A binder for this site on the DUF86 domain-containing protein from Cytophagales had to cover exposed leucines while accommodating the charged and polar side chains around them. The surface was mostly helical and rich in aspartate, glutamate and glutamine, groups that are costly to take out of water without a new partner. All structures and effects on binding described here came from calculation, not experiment.

Target sequence: MKKHLGNEARLRHILEAIDYIQEFSTGKTKKDLYEEPIYRFAIERQLEIIGEAANALSEDLTTKYPADWRKIVAFRNFIVHEYFGVDLELVWDIIANKIQPLQQTVLFILDSEFTG

Starting nanobody (VHH): QVQLQESGGGLVQPGSSLRLSCAASGFNFEYYHMHWVRQAPGKGPEWVSIIRGIRGTINYATSVKGRFSISRDNPSKTLYLQMNSLRPEDSAVYYCARPKNGYYSTDPSAIGLLYRGQGTQVTVSS

Modelled complex:
């Protein structure tokens, strides 16, 4: 039997990383992601944190609350290289379309499973 | 159900201070960004301040920066706004607000995306 940091701590890590992504992306466009290496690096780091935290969530929790958890865990991989093969269209899609639904899911889990 | 209850408003003279409080319930208060928004009669809503969930980062509208101080007490689920050096133009109904979906926005035109309380009236008479 394995004992690790609780799910609440991991969900908090995901929320914090999402908060950074949203802050860094304020006033940004897809063009900025392609043209600003510092912005890309900051986003990549936060996506890695999200993926690692999601990977550490218990199977019981991820089964109870369906989401694309395998895709979310994959945020920790295949994001960062200076080589042009990095899929910046995928990164932008995550920023624009996936981060906010994930945030809602995580807040819902916290409100449902952990008293405030 | 999300509940927000503001208190602490009143009628004061210019230069006075007031401290507004907001009691929150029905959600994990500590994880949500919390806002103060105000609305004067006949005017659109004006964003005043935000304190972010988790990280606690604070921002103010330029009109109040240096005079107002937002804070929160997560154990008591209470949001505060300390208002110093009050001016007649600060007169408004002040609302405590939480994003409906956790989404961050300082744009007052997005007020429909916030849960807010009933408000507390602040009147600064010259």
């Amino acid at each position: 039997m394995k004992k690790h940091l609780g799910n609440e701590a991991r969900l908090r890590h995901i929320l914090e990383a999402i908060d950074y992504i949203q802050e860094f992306s304020t006033g940004k466009t897809k063009k900025d992601l392609y043209e600003e290496p510092i912005y890309r690096f900051a986003i990549e780091r936060q996506l890695e944190i999200i993926g690692e935290a999601a990977n550490a969530l218990s199977e019981d929790l991820t089964t109870k609350y369906p989401a694309d958890w395998r895709k979310i865990v994959a945020f920790r991989n295949f994001i960062v290289h200076e080589y042009f093969g990095v899929d910046l269209e995928l990164v932008w899609d995550i920023i624009a379309n996936k981060i906010q639904p994930l945030q809602q899911t995580v807040l819902f889990i916290l409100d449902s499973e952990f008293t405030g | 159900q999300v509940q927000l209850q503001e208190s602490g408003g009143g009628l004061v003279q210019p230069g006075s201070s007031l401290r507004l409080s907001c009691a929150a319930s029905g959600f994990n208060f500590e994880y949500y960004h919390m806002h103060w928004v105000r609305q004067a009669p006949g005017k659109g809503p004006e964003w005043v301040s935000i304190i972010r969930g988790i990280r606690g980062t604070i921002n103010y509208a330029t009109s109040v920066k240096g005079r107002f101080s937002i804070s929160r007490d997560n154990p008591s689920k209470t949001l505060y706004l300390q208002m110093n050096s009050l001016r007649p133009e600060d007169s408004a109904v002040y609302y405590c607000a939480r994003p409906k979906n956790g989404y961050y926005s300082t744009d007052p035109s997005a007020i429909g995306l916030l849960y807010r309380g009933q408000g507390t009236q602040v009147t600064v008479s010259s």

Residues are numbered sequentially along each chain, not by an antibody scheme. Every mutation was in the nanobody, and each mutant was built on and compared with the working design, the best one up to that point.

Tyr31 to Glu, in CDR1, was predicted to bind far worse. The tyrosine had hydrogen-bonded to target Glu8 and rested against target Arg12, Leu15 and Leu110, whereas the mutant could not be placed reliably. Replacing a broad ring with a carboxylate, next to leucines and another acid, probably removed an anchor.

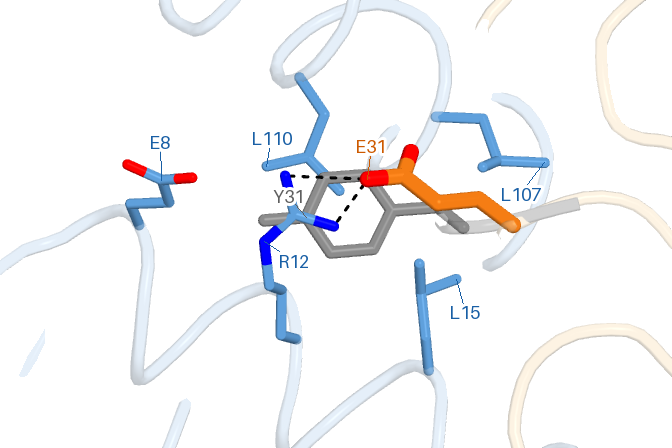
Tyr31 to Glu, with the old side chain in gray, the new one in orange, and target residues including Glu8, Arg12, Leu15 and Leu110 in blue. Only one of the repeated predictions is pictured each time, with dashes for its possible hydrogen bonds; the description keeps to bonds found in a majority of the models.

Combining Tyr32 to His and His33 to Phe in CDR1 with Tyr103 to Gly in CDR3 left predicted binding about the same. His32 kept the tyrosine's contact with target Leu107 and its hydrogen bond to target Asp111, while position 33 stayed peripheral. Gly103 gave up packing against target Gln100, and hydrogen bonds from binder Lys77 and Gly102 disappeared, at no evident net cost. The mutations were not kept.

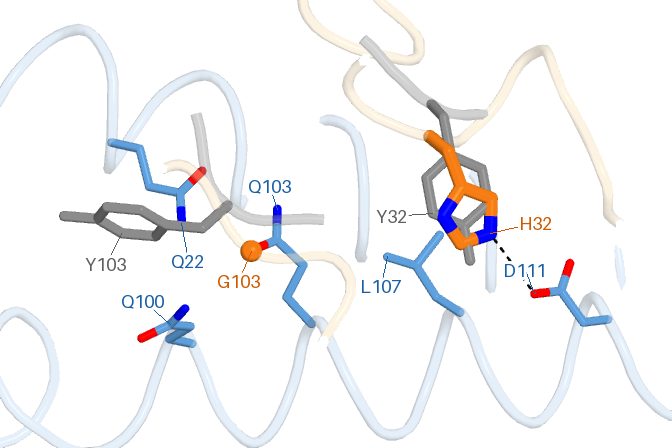
Tyr32 to His and Tyr103 to Gly, with target Gln22, Gln100, Gln103, Leu107 and Asp111.

With Ile54 to Tyr, in CDR2, the nanobody was predicted to bind worse. Isoleucine had fitted against target Arg12, Leu15 and Glu16, and tyrosine lost the leucine contact. The flat, longer ring seemed less suited to this nonpolar spot than a branched aliphatic chain.

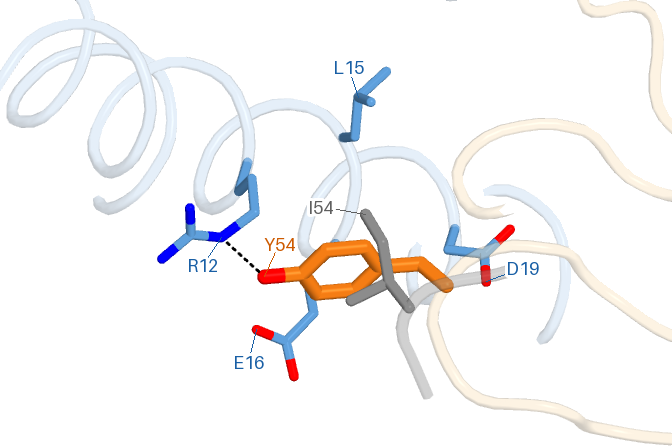
Ile54 to Tyr, beside target Arg12, Leu15, Glu16 and Asp19.

Arg52 to His, also in CDR2, was predicted to bind better and became the working design. A salt bridge to target Asp19 gave way to a hydrogen bond and packing against the same residue. The close fit of a compact ring may have been worth more than the charge on a long, flexible arginine.

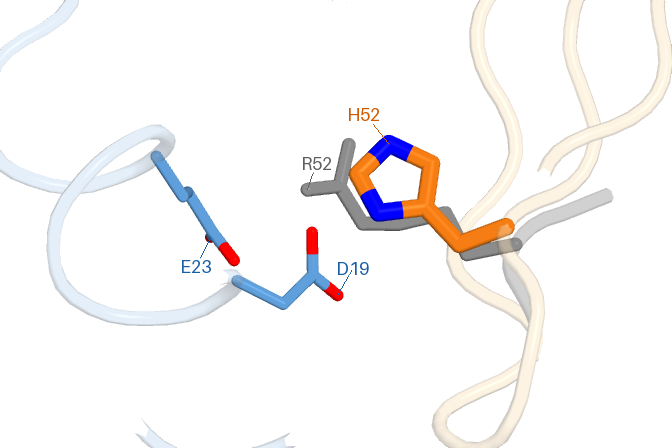
Arg52 to His, with target Asp19 and Glu23.

On its own, Tyr32 to His made no appreciable difference to predicted binding and was not adopted. Like tyrosine, histidine lay against target Leu107 and Asp111 and hydrogen-bonded to the aspartate, so either polar ring appeared adequate. Elsewhere, hydrogen bonds from binder Asn28 to the target Gly116 backbone and from binder His33 to target Asp19 were lost without a clear penalty.

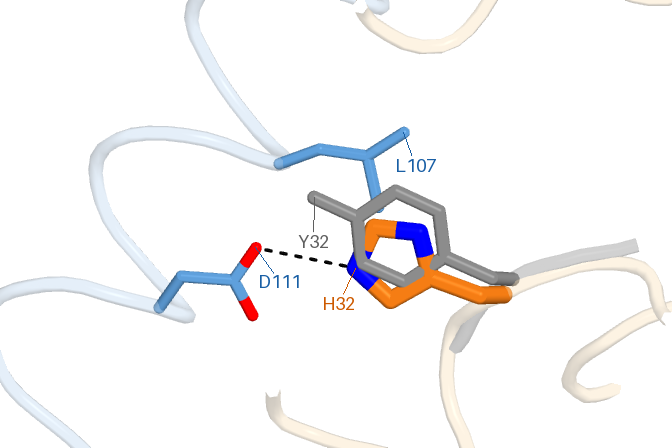
Tyr32 to His, next to target Leu107 and Asp111.

The Gly53 to Ser mutant, in CDR2, was predicted to bind about as well as the working design. Both residues only grazed target Asp19, so the added hydroxyl found no real partner. Glycine stayed.

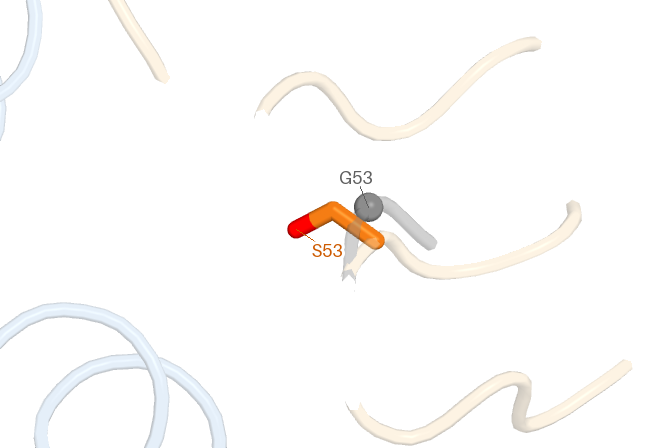
Gly53 to Ser, with no target residue near enough to be drawn.

A mutant carrying Glu30 to Gln in CDR1, Tyr32 to His and Tyr103 to Gly was predicted to bind better, and all three mutations were carried forward. Glu30 had sat close to target Glu8, and the neutral amide removed that pairing of like charges. His32 preserved the tyrosine's contacts, while Gly103 drew back from target Gln100. Binder Asn28 and Tyr31 gained packing against target Asp111 and Glu8, respectively, although Asn28 lost a hydrogen bond to target Gly116. Relief of repulsion was the likeliest explanation, since the other two mutations had appeared in neutral mutants, but Glu30 to Gln was never tested alone.

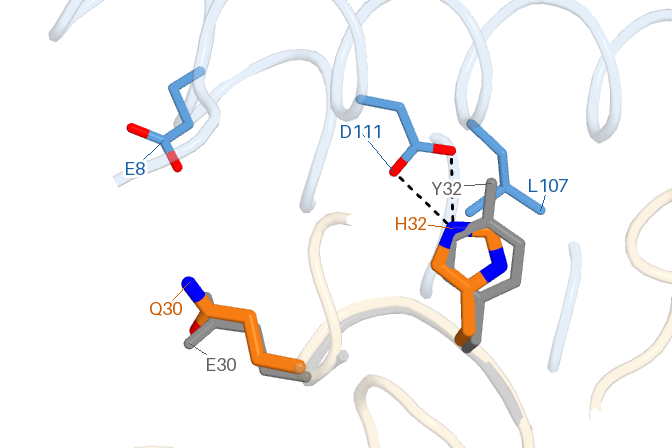
Tyr32 to His and Glu30 to Gln, with target Glu8, Leu107 and Asp111.

Together, the CDR2 mutations Ile54 to Arg, Arg55 to Lys and Thr57 to Tyr gave a design predicted to bind far worse. Arg54 kept target Leu15 and formed a salt bridge with target Asp19, but left target Arg12 and Glu16. Lys55 retained the salt bridge to target Glu23 while losing the one to Asp19 and the packing against Glu16. Tyr57 gained a hydrogen bond and packing with that same Glu23. Binder His52 lost its hydrogen bond to target Asp19, and the recently gained CDR1 packing vanished. The new polar contacts apparently could not repay this disruption, though no single mutation could be blamed.

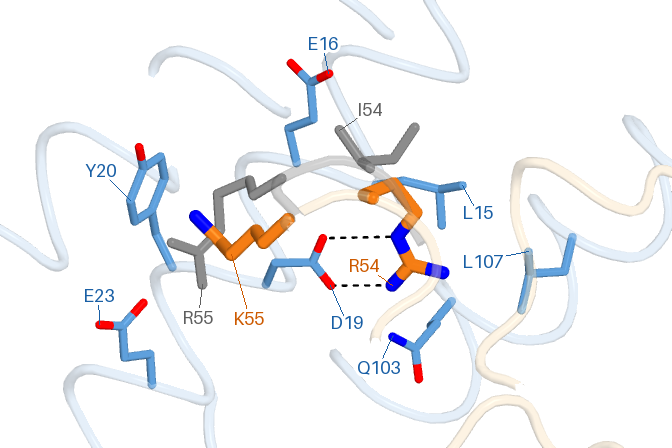
Arg55 to Lys and Ile54 to Arg, among target residues including Leu15, Glu16, Asp19, Tyr20 and Glu23.

His32 to Arg was predicted to bind far worse. Arginine still reached target Leu107, but traded the ring's packing and hydrogen bond with target Asp111 for a salt bridge. An exposed ion pair competes with water, and it may have been poor compensation for a well-seated ring.

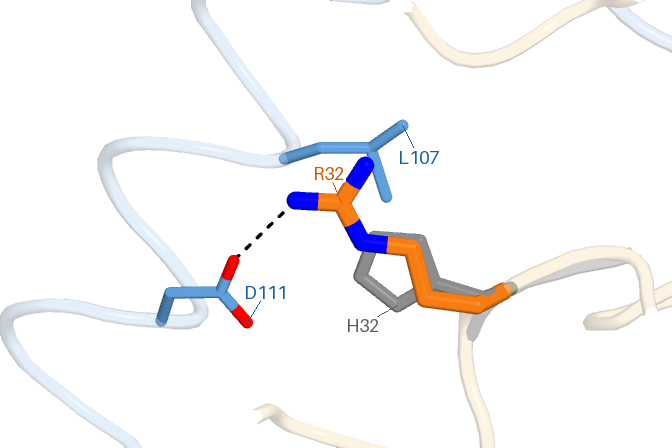
His32 to Arg, with target Leu107 and Asp111.

When Tyr31 to Asn, Ile54 to Val and Arg55 to Leu were made together, predicted binding was far worse. No dependable bound arrangement emerged, so the new contacts were unknown. The mutations shrank both side chains that had covered target Arg12 and Leu15, and removed the charge that had paired with target Asp19 and Glu23. Any of these losses could have contributed.

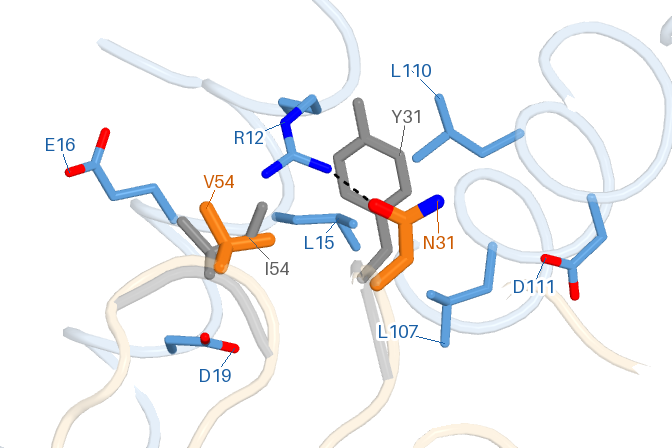
Tyr31 to Asn and Ile54 to Val, with target residues including Arg12, Leu15, Glu16 and Leu110.

His32 to Arg, joined by Asn101 to Asp and Gly102 to Pro in CDR3, was predicted to bind far worse. Arg32 again swapped packing for a salt bridge at target Asp111. Asn101 had touched target Gln104 and bonded through its backbone to target Gln100, but Asp101 held no stable contact. Pro102 leaned on target Gln104 and lost glycine's backbone hydrogen bond to target Gln103, perhaps because proline constrains the backbone and lacks an amide hydrogen. Since Arg32 alone had been very damaging, the cost of the CDR3 mutations remained uncertain.

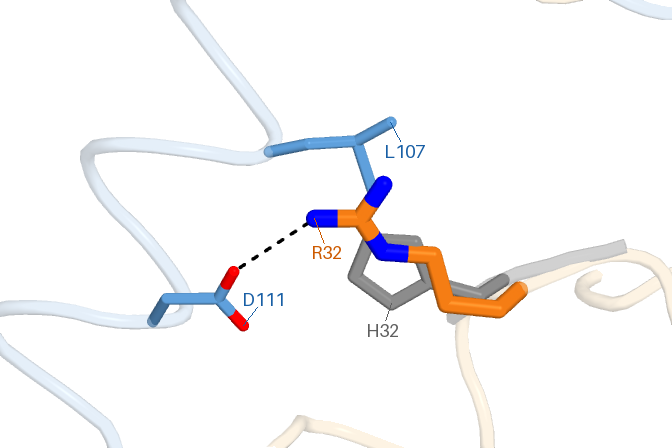
The His32 to Arg mutation of this mutant, beside target Leu107 and Asp111.

Asn101 to Ser left predicted binding essentially unchanged and was not retained. Serine reproduced both the backbone hydrogen bond to target Gln100 and the contact with target Gln104, suggesting that the asparagine amide was dispensable. Binder His32 also lost its packing against target Asp111, so that loss alone probably did not explain the penalty for Arg32.

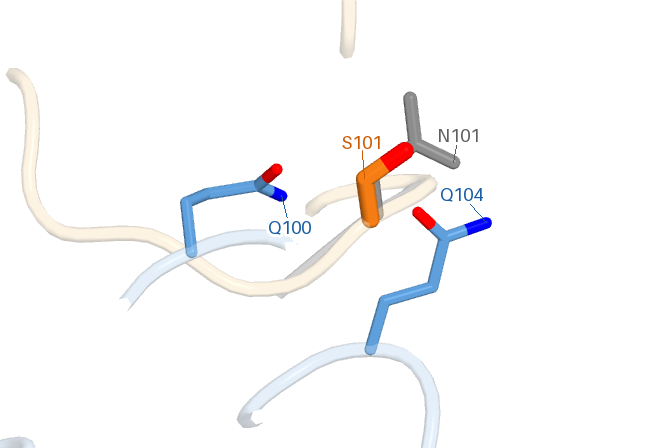
Asn101 to Ser, with target Gln100 and Gln104.

The Ile54 to Asp mutant was predicted to bind far worse. Aspartate lost target Leu15 entirely and only brushed target Arg12 and Glu16, forming no salt bridge with the arginine. As with tyrosine, the result suggested that this position relied on filling a nonpolar space between the leucine and the hydrocarbon stems of its charged neighbours.

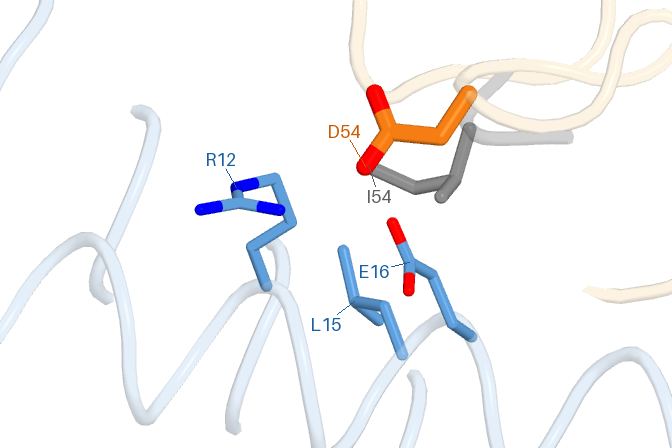
Ile54 to Asp, near target Arg12, Leu15 and Glu16.

Changing Tyr104 to Asn, in CDR3, gave a mutant predicted to bind better, which became the working design. Tyrosine had lain against target Gln22, whereas asparagine made only glancing contact with target Asp19 and Gln22. Binder Asn101 also lost its packing against target Gln104. The contacts did not explain the gain.

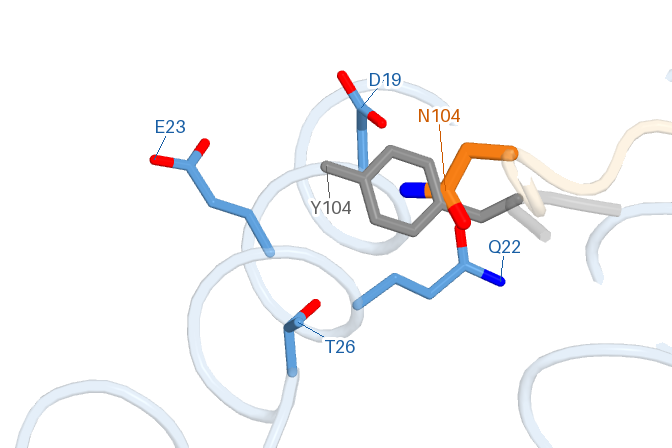
Tyr104 to Asn, with target Asp19, Gln22, Glu23 and Thr26.

In this new background, His32 to Arg was predicted to bind worse. Contact with target Leu107 survived, and a salt bridge once more replaced the hydrogen bond and packing at target Asp111. The penalty was smaller than before, but a ring still seemed preferable.

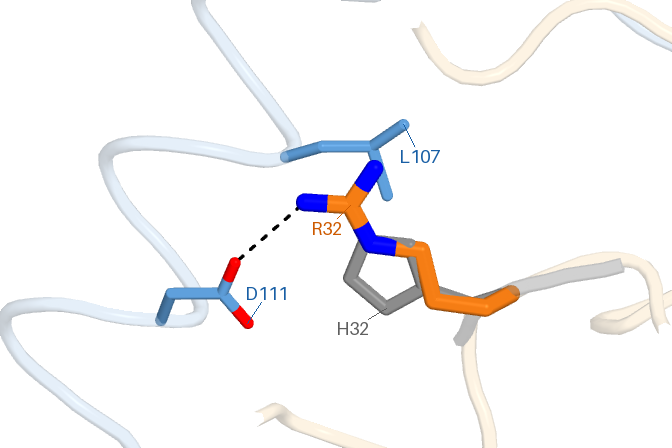
His32 to Arg, shown against target Leu107 and Asp111.

The combination of Gln30 to Lys, His32 to Arg and His52 to Arg was predicted to bind far worse. Lys30 formed a salt bridge with target Glu8, which glutamine had scarcely reached, and Arg32 paired with target Asp111. Arg52 lost histidine's hold on target Asp19 without recovering its original salt bridge. Histidine had outperformed arginine at both 32 and 52 in single comparisons, so those mutations plausibly drove the decline, leaving the effect of Lys30 unresolved.

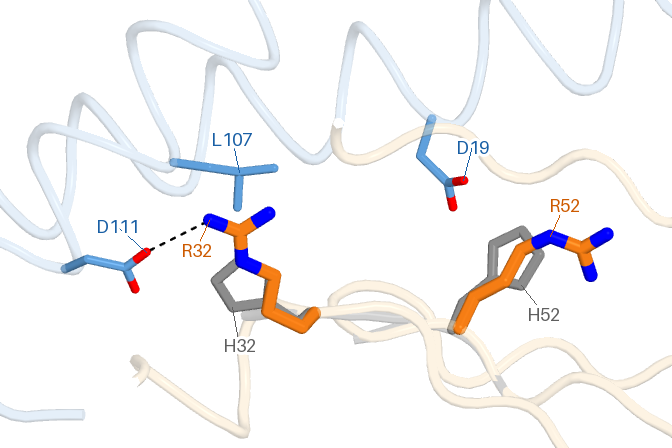
His32 to Arg and His52 to Arg, with target Asp19, Leu107 and Asp111.

The best design overall carried Glu30 to Gln, Tyr32 to His, Arg52 to His, Tyr103 to Gly and Tyr104 to Asn. It was predicted to bind far better than the starting nanobody, and its interface was modelled with confidence.

Final sequence: QVQLQESGGGLVQPGSSLRLSCAASGFNFQYHHMHWVRQAPGKGPEWVSIIHGIRGTINYATSVKGRFSISRDNPSKTLYLQMNSLRPEDSAVYYCARPKNGGNSTDPSAIGLLYRGQGTQVTVSS

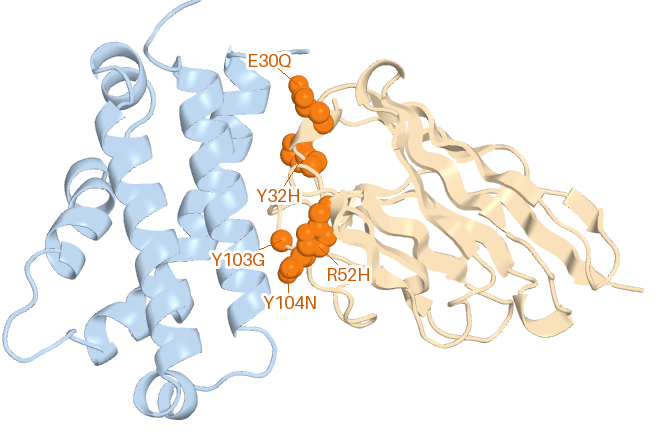
The whole final complex, with the target in pale blue, the binder in pale orange and the side chains that differ from the start as orange spheres.

The predictions favored a binder that covered target Leu15 and its surroundings with an aromatic Tyr31 and a branched, nonpolar Ile54. Polar rings suited the target's aspartates: histidine or tyrosine at binder position 32 against Asp111, and histidine at 52 against Asp19. Binder Arg55 supplied salt bridges to target Asp19 and Glu23, although it was never varied alone. Binder Asn28 hydrogen-bonded to the target backbone at Leu110 and Phe114, and the backbone of binder residues 101 and 102 held target Gln100 and Gln103, with asparagine or serine followed by glycine.

At the edges, the predictions favored asparagine over tyrosine at binder position 104, tolerated glycine at 103, and probably preferred a neutral residue to an acid at 30. They disfavored acids at 31 and 54, tyrosine at 54, and arginine at 32 or 52. Acidic as this surface was, new salt bridges did not improve predicted binding in mutants that also gave up closely fitting side chains.